A binder at this site faces mixed chemistry: valine, isoleucine and tryptophan side chains that are favorable to bury lie among glutamates and aspartates that are costly to strip of water. The surface belongs to a Thoeris anti-defense 2-like domain-containing protein from Lactobacillaceae, and the binder is a nanobody of 122 residues. No binder here has been made or tested, and all structures and binding effects are computed.

Target sequence: MKKMNIQQATRKALTTQKGITRESWDVGVPIIIIPTNTTGCCIVQVPGTEDELAPRWEPEAEDLLADDWRLCD

Starting nanobody: QVQLVESGGGLVQAGGSLRLSCAASGSIYRIYQMGWYRQAPGKQRELVAVILSNGRTKYADSVEGRSTISSDNAKNTVYLQLSSLKPEDTAVYYCNALIRASPRSYSFRFYWGQGTQVTVSS

Computed backbone of the complex, before any changes:
């Protein structure tokens, strides 16, 4: 996957209906952010857990500044 | 609010074994994963092993077959058993965890321990 900043990744995610993730988060099971313009805001998905989907992701400043964002399915 | 405390490091002869422990405490609603990283002098920090809340594990190639990661979810504790130790395994070993601290927050944070030194003598 092509590495991007969060703005680039979010634009692509919205047009392809895919999620985004950070390369530094990939340790086996991806942590996925699903951007939306709904009341759920950006949704966090951690597949295979009891909290598979959670609305209103709370990024840290480091996440907003990162350049290791990529698309995921 | 969340603290990870490693233990079990030390000096060991090549071919020997160690068991590292890391306990998470503080404000913990869910632990999604726990794992171990290591950093040798002059090298970048690298993954050693990780265990997910569903029990799945992943190991670095350099330790696969010589290490076992396990967890005691009731104690919020992860263990790393290292065997057939080599001088190349000498490093500071860091515990890492992905934790959601509160049921009222829909965010997660990576937390790091202070590190425990493992030294393997030839």
């Amino acid at each position: 996957m092509k590495k991007m900043n969060i703005q680039q990744a979010t634009r692509k995610a919205l047009t392809t209906q895919k999620g985004i993730t950070r390369e530094s988060w990939d340790v086996g099971v991806p942590i996925i952010i699903i951007p939306t313009n709904t009341t759920g805001c950006c949704i966090v998905q951690v597949p295979g857990t009891e909290d598979e989907l959670a609305p209103r992701w709370e990024p840290e400043a480091e996440d907003l500044l990162a350049d290791d964002w990529r698309l995921c399915d | 609010q969340v603290q990870l405390v490693e233990s079990g490091g030390g000096l060991v002869q090549a071919g020997g074994s160690l068991r590292l422990s890391c306990a998470a405490s503080g404000s913990i609603y869910r632990i999604y994963q726990m794992g171990w990283y290591r950093q040798a002098p002059g090298k970048q920090r690298e993954l050693v092993a990780v265990i997910l809340s569903n029990g799945r594990t992943k190991y670095a190639d350099s330790v696969e077959g010589r290490s076992t990661i396990s967890s005691d979810n009731a104690k919020n504790t992860v263990y790393l058993q290292l065997s057939s130790l080599k001088p190349e395994d000498t490093a500071v070993y860091y515990c890492n965890a992905l934790i959601r601290a509160s049921p009222r927050s829909y965010s997660f944070r990576f937390y790091w321990g202070q590190g425990t030194q493992v030294t393997v003598s030839s």

Numbering runs sequentially along each chain. Replacements are always in the binder, and each mutant is compared with the baseline, the best design so far. The first baseline is the starting nanobody, which has no reliably predicted binding position.

The first mutant combines L52N in CDR2 with L98F in CDR3, and the predicted result is a gain in binding. A defined complex appears, with Asn52 against target Val27 and the Phe98 ring on target Ile31, Val44 and Val46. A large nonpolar ring suits that aliphatic cluster, although credit cannot be divided between the replacements. Both enter the baseline.

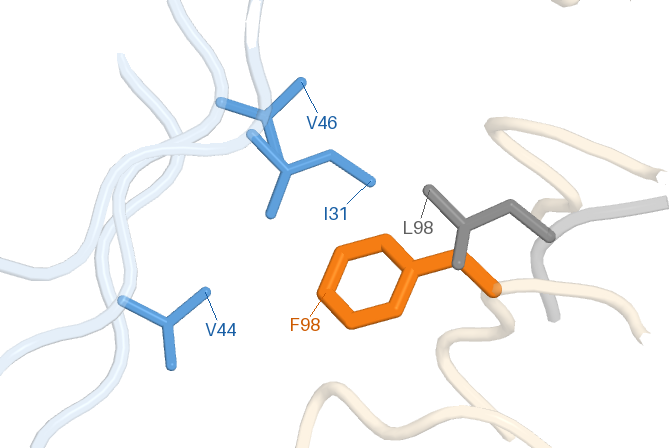
L98F beside target Ile31, Val44 and Val46, with the old side chain gray, the new one orange and the target's residues blue. The close-ups each come from a single predicted structure, whose polar contacts are dashed; only those that persist from model to model count as bonds in the text.

The predicted binding verdict for Q33M in CDR1 with F98D and F110L in CDR3: greatly worsened. In the baseline, Gln33 touches target Ile31, Phe98 covers the aliphatic cluster and Phe110 rests on target Trp25. The mutant cannot be placed reliably. A carboxylate facing nonpolar side chains is a plausible cause, but Phe110 loses its ring too. The baseline stays.

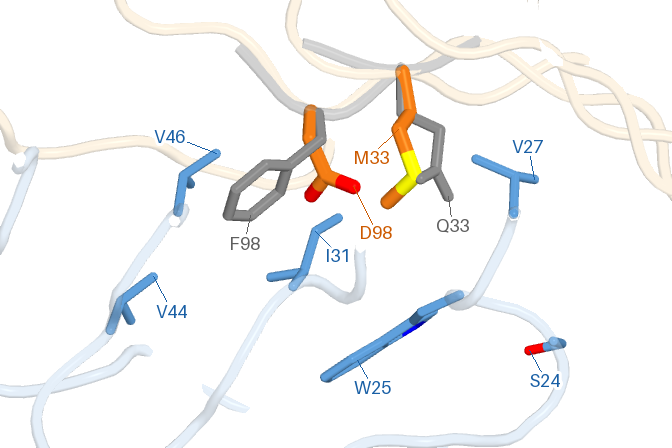
Q33M and F98D laid onto the baseline pose, near target Trp25, Val27, Ile31, Val44 and Val46.

The binder bearing Y32E in CDR1 and S107G in CDR3 is expected to stick to the target less well than the baseline. Tyr32 lies against target Val46 and hydrogen-bonds to target Glu52, while Ser107 hydrogen-bonds to target Glu58. Glutamate could repel Glu52, and glycine has no hydroxyl to offer. The docking becomes uncertain, and the pair is dropped.

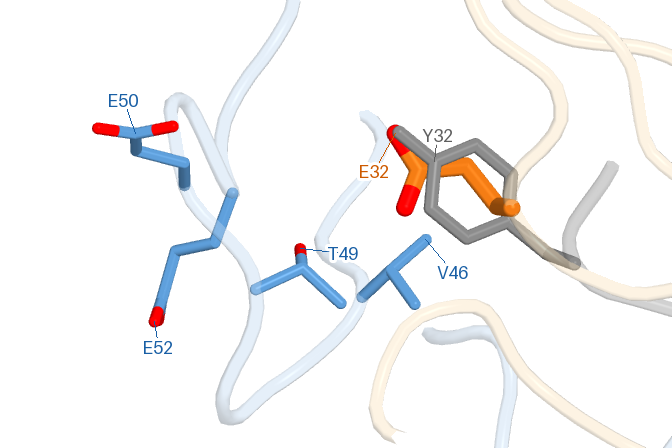
Y32E with target Val46, Thr49, Glu50 and Glu52.

Modelling Y32F, F98Y and F110L together suggests poorer binding, with no dependable pose. Position 32 gives up the hydroxyl that reaches target Glu52, position 98 adds one facing the aliphatic cluster, and position 110 loses its ring beside target Trp25. Any of these could contribute, and none is kept.

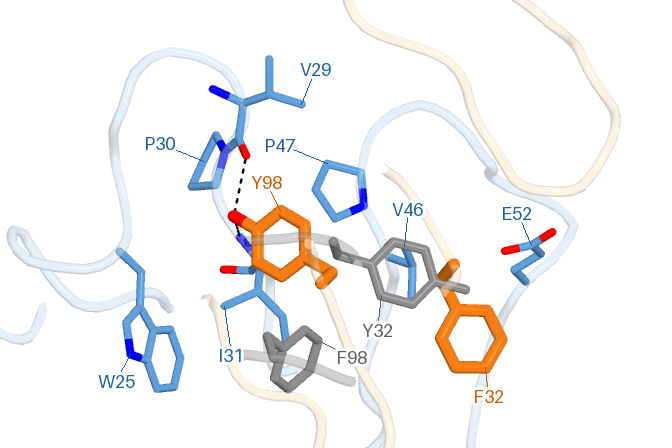
F98Y and Y32F among target Trp25, Ile31, Val46 and Glu52.

With Y32F, T57F in CDR2 and S107T, the binder is predicted to outperform the baseline. Phe32 still meets target Val46 and now leans on Glu52 without a hydrogen bond. Phe57 only grazes target Val27, as threonine did, and Thr107 loses the bond to target Glu58. Binder Phe108 gains target Leu53, while binder Tyr106 eases off Pro55. These contacts do not clearly explain the gain, but the lost hydrogen bonds appear dispensable. All three replacements carry forward.

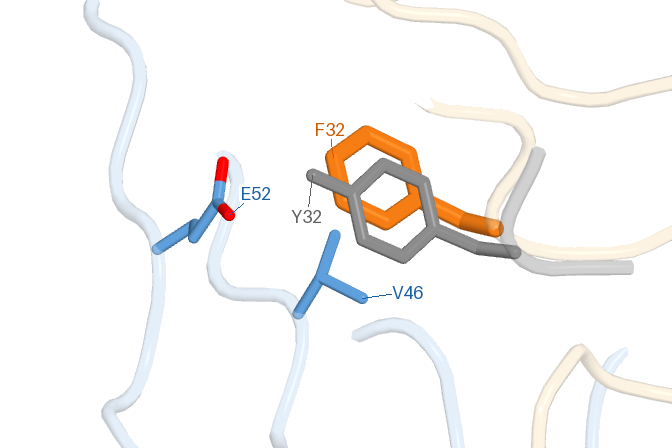
Y32F next to target Val46 and Glu52.

Taken as a pair, F32H and K58R in CDR2 may well make binding much weaker, by prediction. His32 keeps target Val46 but trades Glu52 for Ile31 and Pro47. Arg58 retains lysine's hydrogen bond to the target Glu23 backbone and adds the Asp26 backbone, but leaves Val27. Binder Thr107 gains contacts, while binder Gln33, Leu47 and Phe108 lose target Ile31, Ser24 and Leu53, respectively. New polar bonds seem not to repay the lost packing, and the baseline holds.

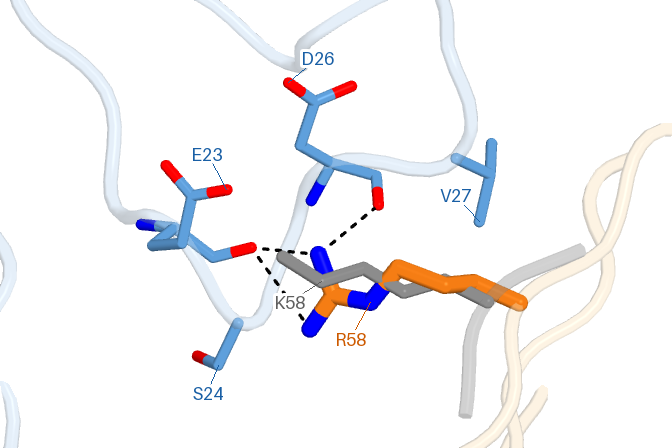
K58R with target Glu23, Ser24, Asp26 and Val27.

For V50N in CDR2, the computed result is a gain over the baseline. Valine offers only nonpolar contact with target Val27, whereas asparagine hydrogen-bonds to the backbone of target Ser24. The replacement stands alone, so the credit is its own: a short amide probably satisfies a backbone group at little cost in space. Asn50 is kept.

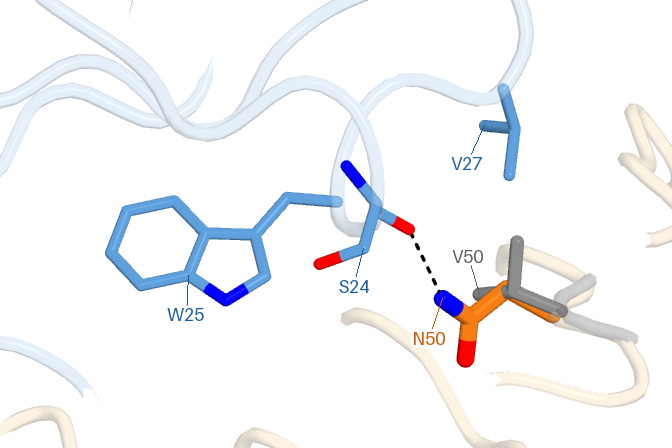
V50N near target Ser24, Trp25 and Val27.

The modelled verdict on F32I, N52S and F108L in CDR3: binding is much worsened. The nanobody adopts a different pose. Phe108 spans target Val44, Val46, Glu52, Leu53 and Ala54 in the baseline, but Leu108 lands on Trp25. Ile32 leaves Val46 to brush target Thr49 and Asp51, and Ser52 leaves Val27 to skim Val29, Gly48 and Thr49. The smaller side chains may together fail to hold the original orientation, and they are discarded.

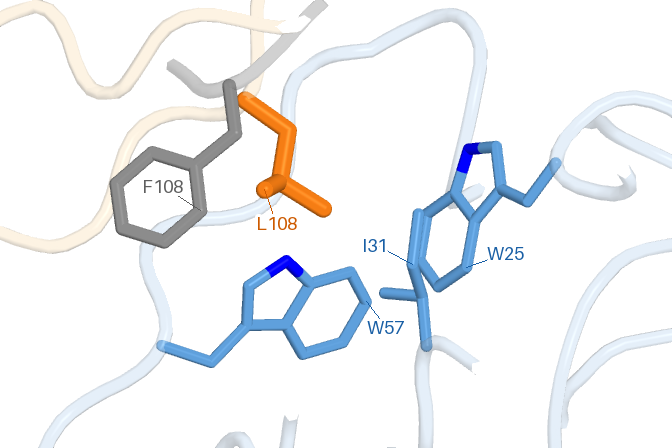
F108L with the old binder laid onto the new pose, beside target Trp25, Ile31 and Trp57.

The binder carrying R56K in CDR2 and F108R is predicted to stick about as well as the baseline. Lys56 keeps arginine's contact with target Val27 but loses Val29. Arg108 surrenders most of the ring's packing, retains target Ala54, and engages target Asp51 through a salt bridge and a backbone hydrogen bond. Binder Arg30 switches from target Glu52 to Glu50 and Asp51, and binder Phe32 and Arg100 also release Glu52. Gains and losses seem to cancel, leaving the baseline unchanged.

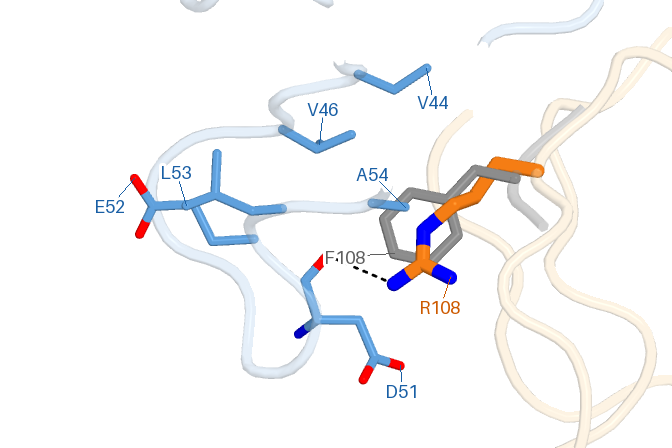
F108R with target Val44, Val46, Asp51, Glu52, Leu53 and Ala54.

Calculation on F32I, N50Y and T107H suggests far poorer binding. No trustworthy placement emerges. Tyrosine may be too bulky where Asn50 meets the target Ser24 backbone, and isoleucine lacks the flat face that Phe32 presents to target Val46 and Glu52. Thr107, only just in reach of target Glu58, has little contact to lose. The set is dropped.

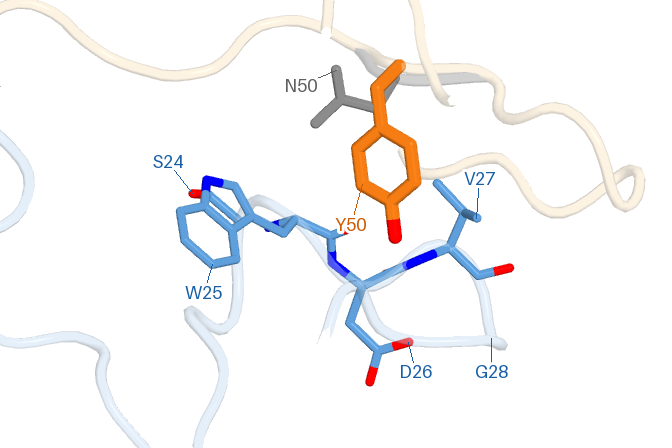
N50Y laid onto the baseline pose, near target Ser24, Trp25, Asp26 and Val27.

Given F32M, Q33K and Y106R in CDR3, the binder falls far short of the baseline in the prediction, and its position is unresolved. The ring at 32 is gone, and Tyr106, which skirts target Leu53, Ala54 and Pro55, becomes charged. Gln33, bonded to the target Trp25 backbone, gives way to a charge beside nonpolar Ile31. Added positive charge is apparently not enough, even on an acidic surface. None is retained.

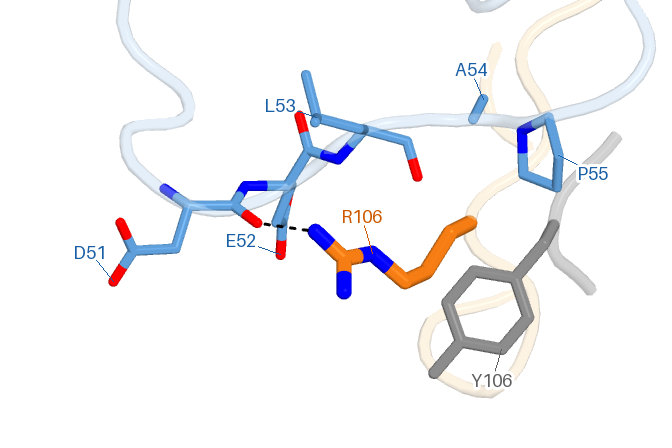
Y106R with target Asp51, Glu52, Leu53, Ala54 and Pro55.

Together, F32D and F110I may well leave the modelled binder much less tightly bound. Aspartate brings negative charge toward target Glu52 in place of a ring on Val46, and isoleucine replaces the aromatic partner of target Trp25. Either could explain why the complex is no longer well defined. The baseline stands.

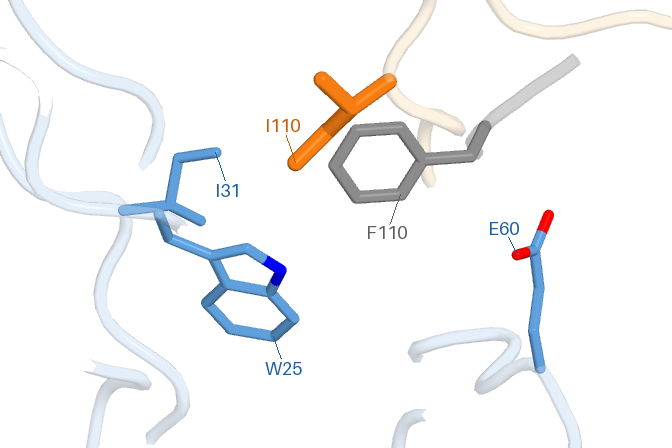
F110I beside target Trp25, Ile31 and Glu60.

For R56L with the CDR3 replacements R109H and F110M, the predicted result is a large loss. Arg56 normally lies along target Val27 and Val29, Arg109 forms a salt bridge with target Glu58, and Phe110 meets Trp25. Removing the charges and the ring at once leaves no credible docking and no single culprit. The mutant is set aside.

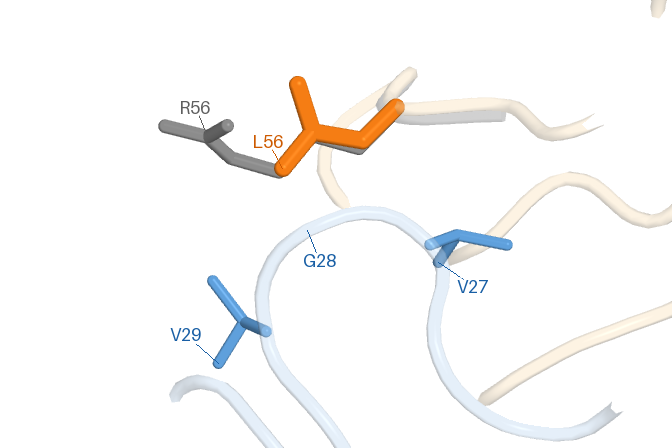
R56L near target Val27, Gly28 and Val29.

The computed binding verdict for Y106T: essentially steady. Tyrosine merely skims target Leu53, Ala54 and Pro55, and threonine settles against Pro55. Binder Arg56 gains target Gly28 and a hydrogen bond to the Val27 backbone, and binder Thr107 closes on target Glu58, without clear benefit. The large ring seems unnecessary here, but the baseline keeps it.

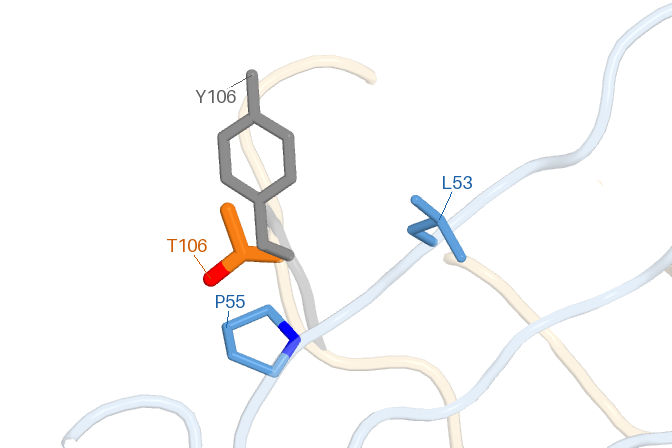
Y106T with target Leu53 and Pro55.

The binder bearing F110Y is expected to stick far worse than the baseline. The ring still meets target Trp25, and binder Lys58 gains target Asp26, but framework Trp112 loses contact with target Glu60. Only a hydroxyl has been added, so it may be poorly accommodated; the contacts alone do not explain so large a loss. Phe110 stays.

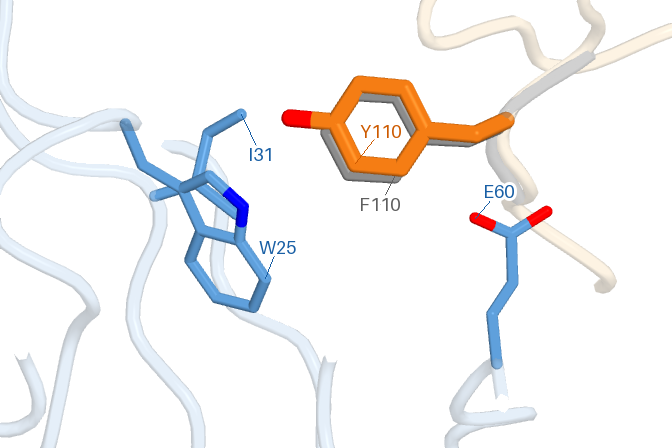
F110Y beside target Trp25, Ile31 and Glu60.

Modelling F57Y and F108Y suggests much poorer binding. Position 57 remains at the fringe of target Val27. Tyr108 keeps only Val46 from phenylalanine's broad footprint on the target, and binder Phe32 loses target Glu52. The shrunken contact points to 108, where a hydroxyl may displace the ring without gaining a polar partner, though this replacement is not isolated. Neither is kept.

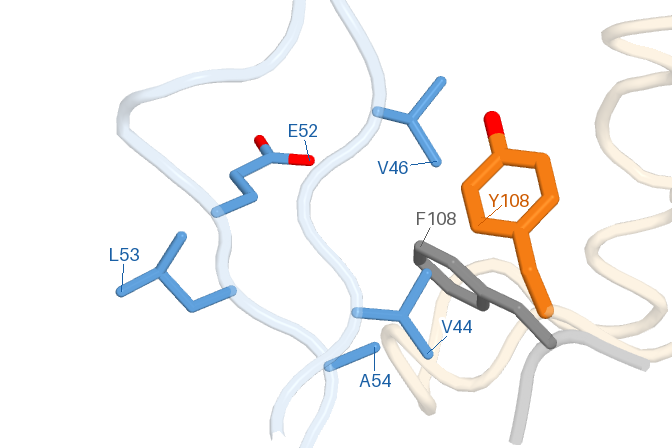
F108Y with target Val44, Val46, Glu52, Leu53 and Ala54.

With Q33M, Y106T and F108R, the binder is computed to outperform the baseline. Met33 gives up glutamine's hydrogen bond to the target Trp25 backbone but touches both Val27 and Ile31. Thr106 stays peripheral, near target Ala54 and Pro55. Arg108 lies against target Val44 and Ala54 and binds Asp51 by both its charge and its backbone. Binder Arg30 also pairs with Asp51, and binder Phe32 gains target Thr49; both release Glu52, as does binder Arg100. Since Y106T and F108R each appeared in a neutral mutant, methionine's nonpolar fit may supply the gain, but only the combination is demonstrated. It becomes the baseline.

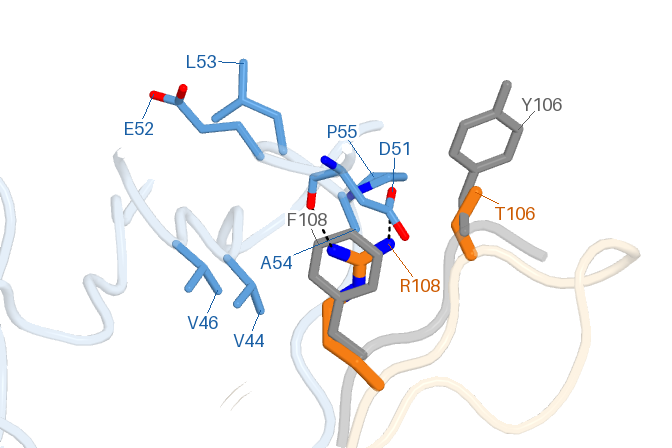
F108R and Y106T among target Val44, Asp51, Glu52, Ala54 and Pro55.

Taken alone, N52W may well make predicted binding far weaker. Asparagine touches just target Val27, while tryptophan also reaches Val29, Pro30, Ile31 and Val46. Binder Phe110 gains target Ile31, but binder Arg56 loses both its packing and its backbone hydrogen bond at Val27. The indole probably crowds its neighbor off the target, so broader contact is not necessarily a better fit. Asn52 stays.

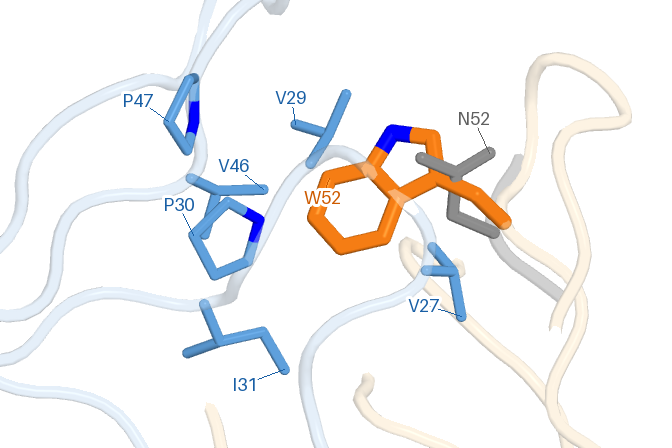
N52W with target Val27, Val29, Pro30, Ile31 and Val46.

The best design overall carries Y32F, Q33M, V50N, L52N, T57F, L98F, Y106T, S107T and F108R. It is predicted to bind far better than the start, with a confidently modelled interface.

Final nanobody: QVQLVESGGGLVQAGGSLRLSCAASGSIYRIFMMGWYRQAPGKQRELVANINSNGRFKYADSVEGRSTISSDNAKNTVYLQLSSLKPEDTAVYYCNAFIRASPRSTTRRFYWGQGTQVTVSS

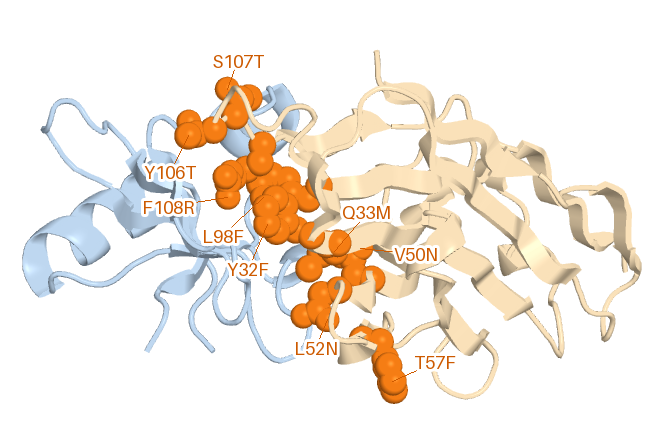
The final complex, with the target pale blue, the binder pale orange and the side chains that differ from the start as orange spheres.

The predictions favor nonpolar cover for the target's hydrophobic residues: Phe98 on Ile31, Val44 and Val46, Phe110 on Trp25, Phe32 on Val46, and Met33 on Val27 and Ile31. In CDR2 they favor compact asparagines, Asn50 at the Ser24 backbone and Asn52 at Val27, with Arg56 and Lys58 lying along Val27 and bonding to target backbone.

Positive charge is favored where it has an acidic partner. Binder Arg30, Arg100 and Arg108 converge on target Asp51, Lys58 pairs with target Glu23, and framework Arg45 with target Glu62, though none of these bridges is tested alone. Positions 57, 106 and 107 appear peripheral.

The clearest things to avoid, by prediction, are tyrosine at 110 and tryptophan at 52. Mutants with several replacements also argue, less directly, against acids at 32 or 98, aliphatic residues at 32 or 110, lysine at 33, and tyrosine at 50, 98 or 108.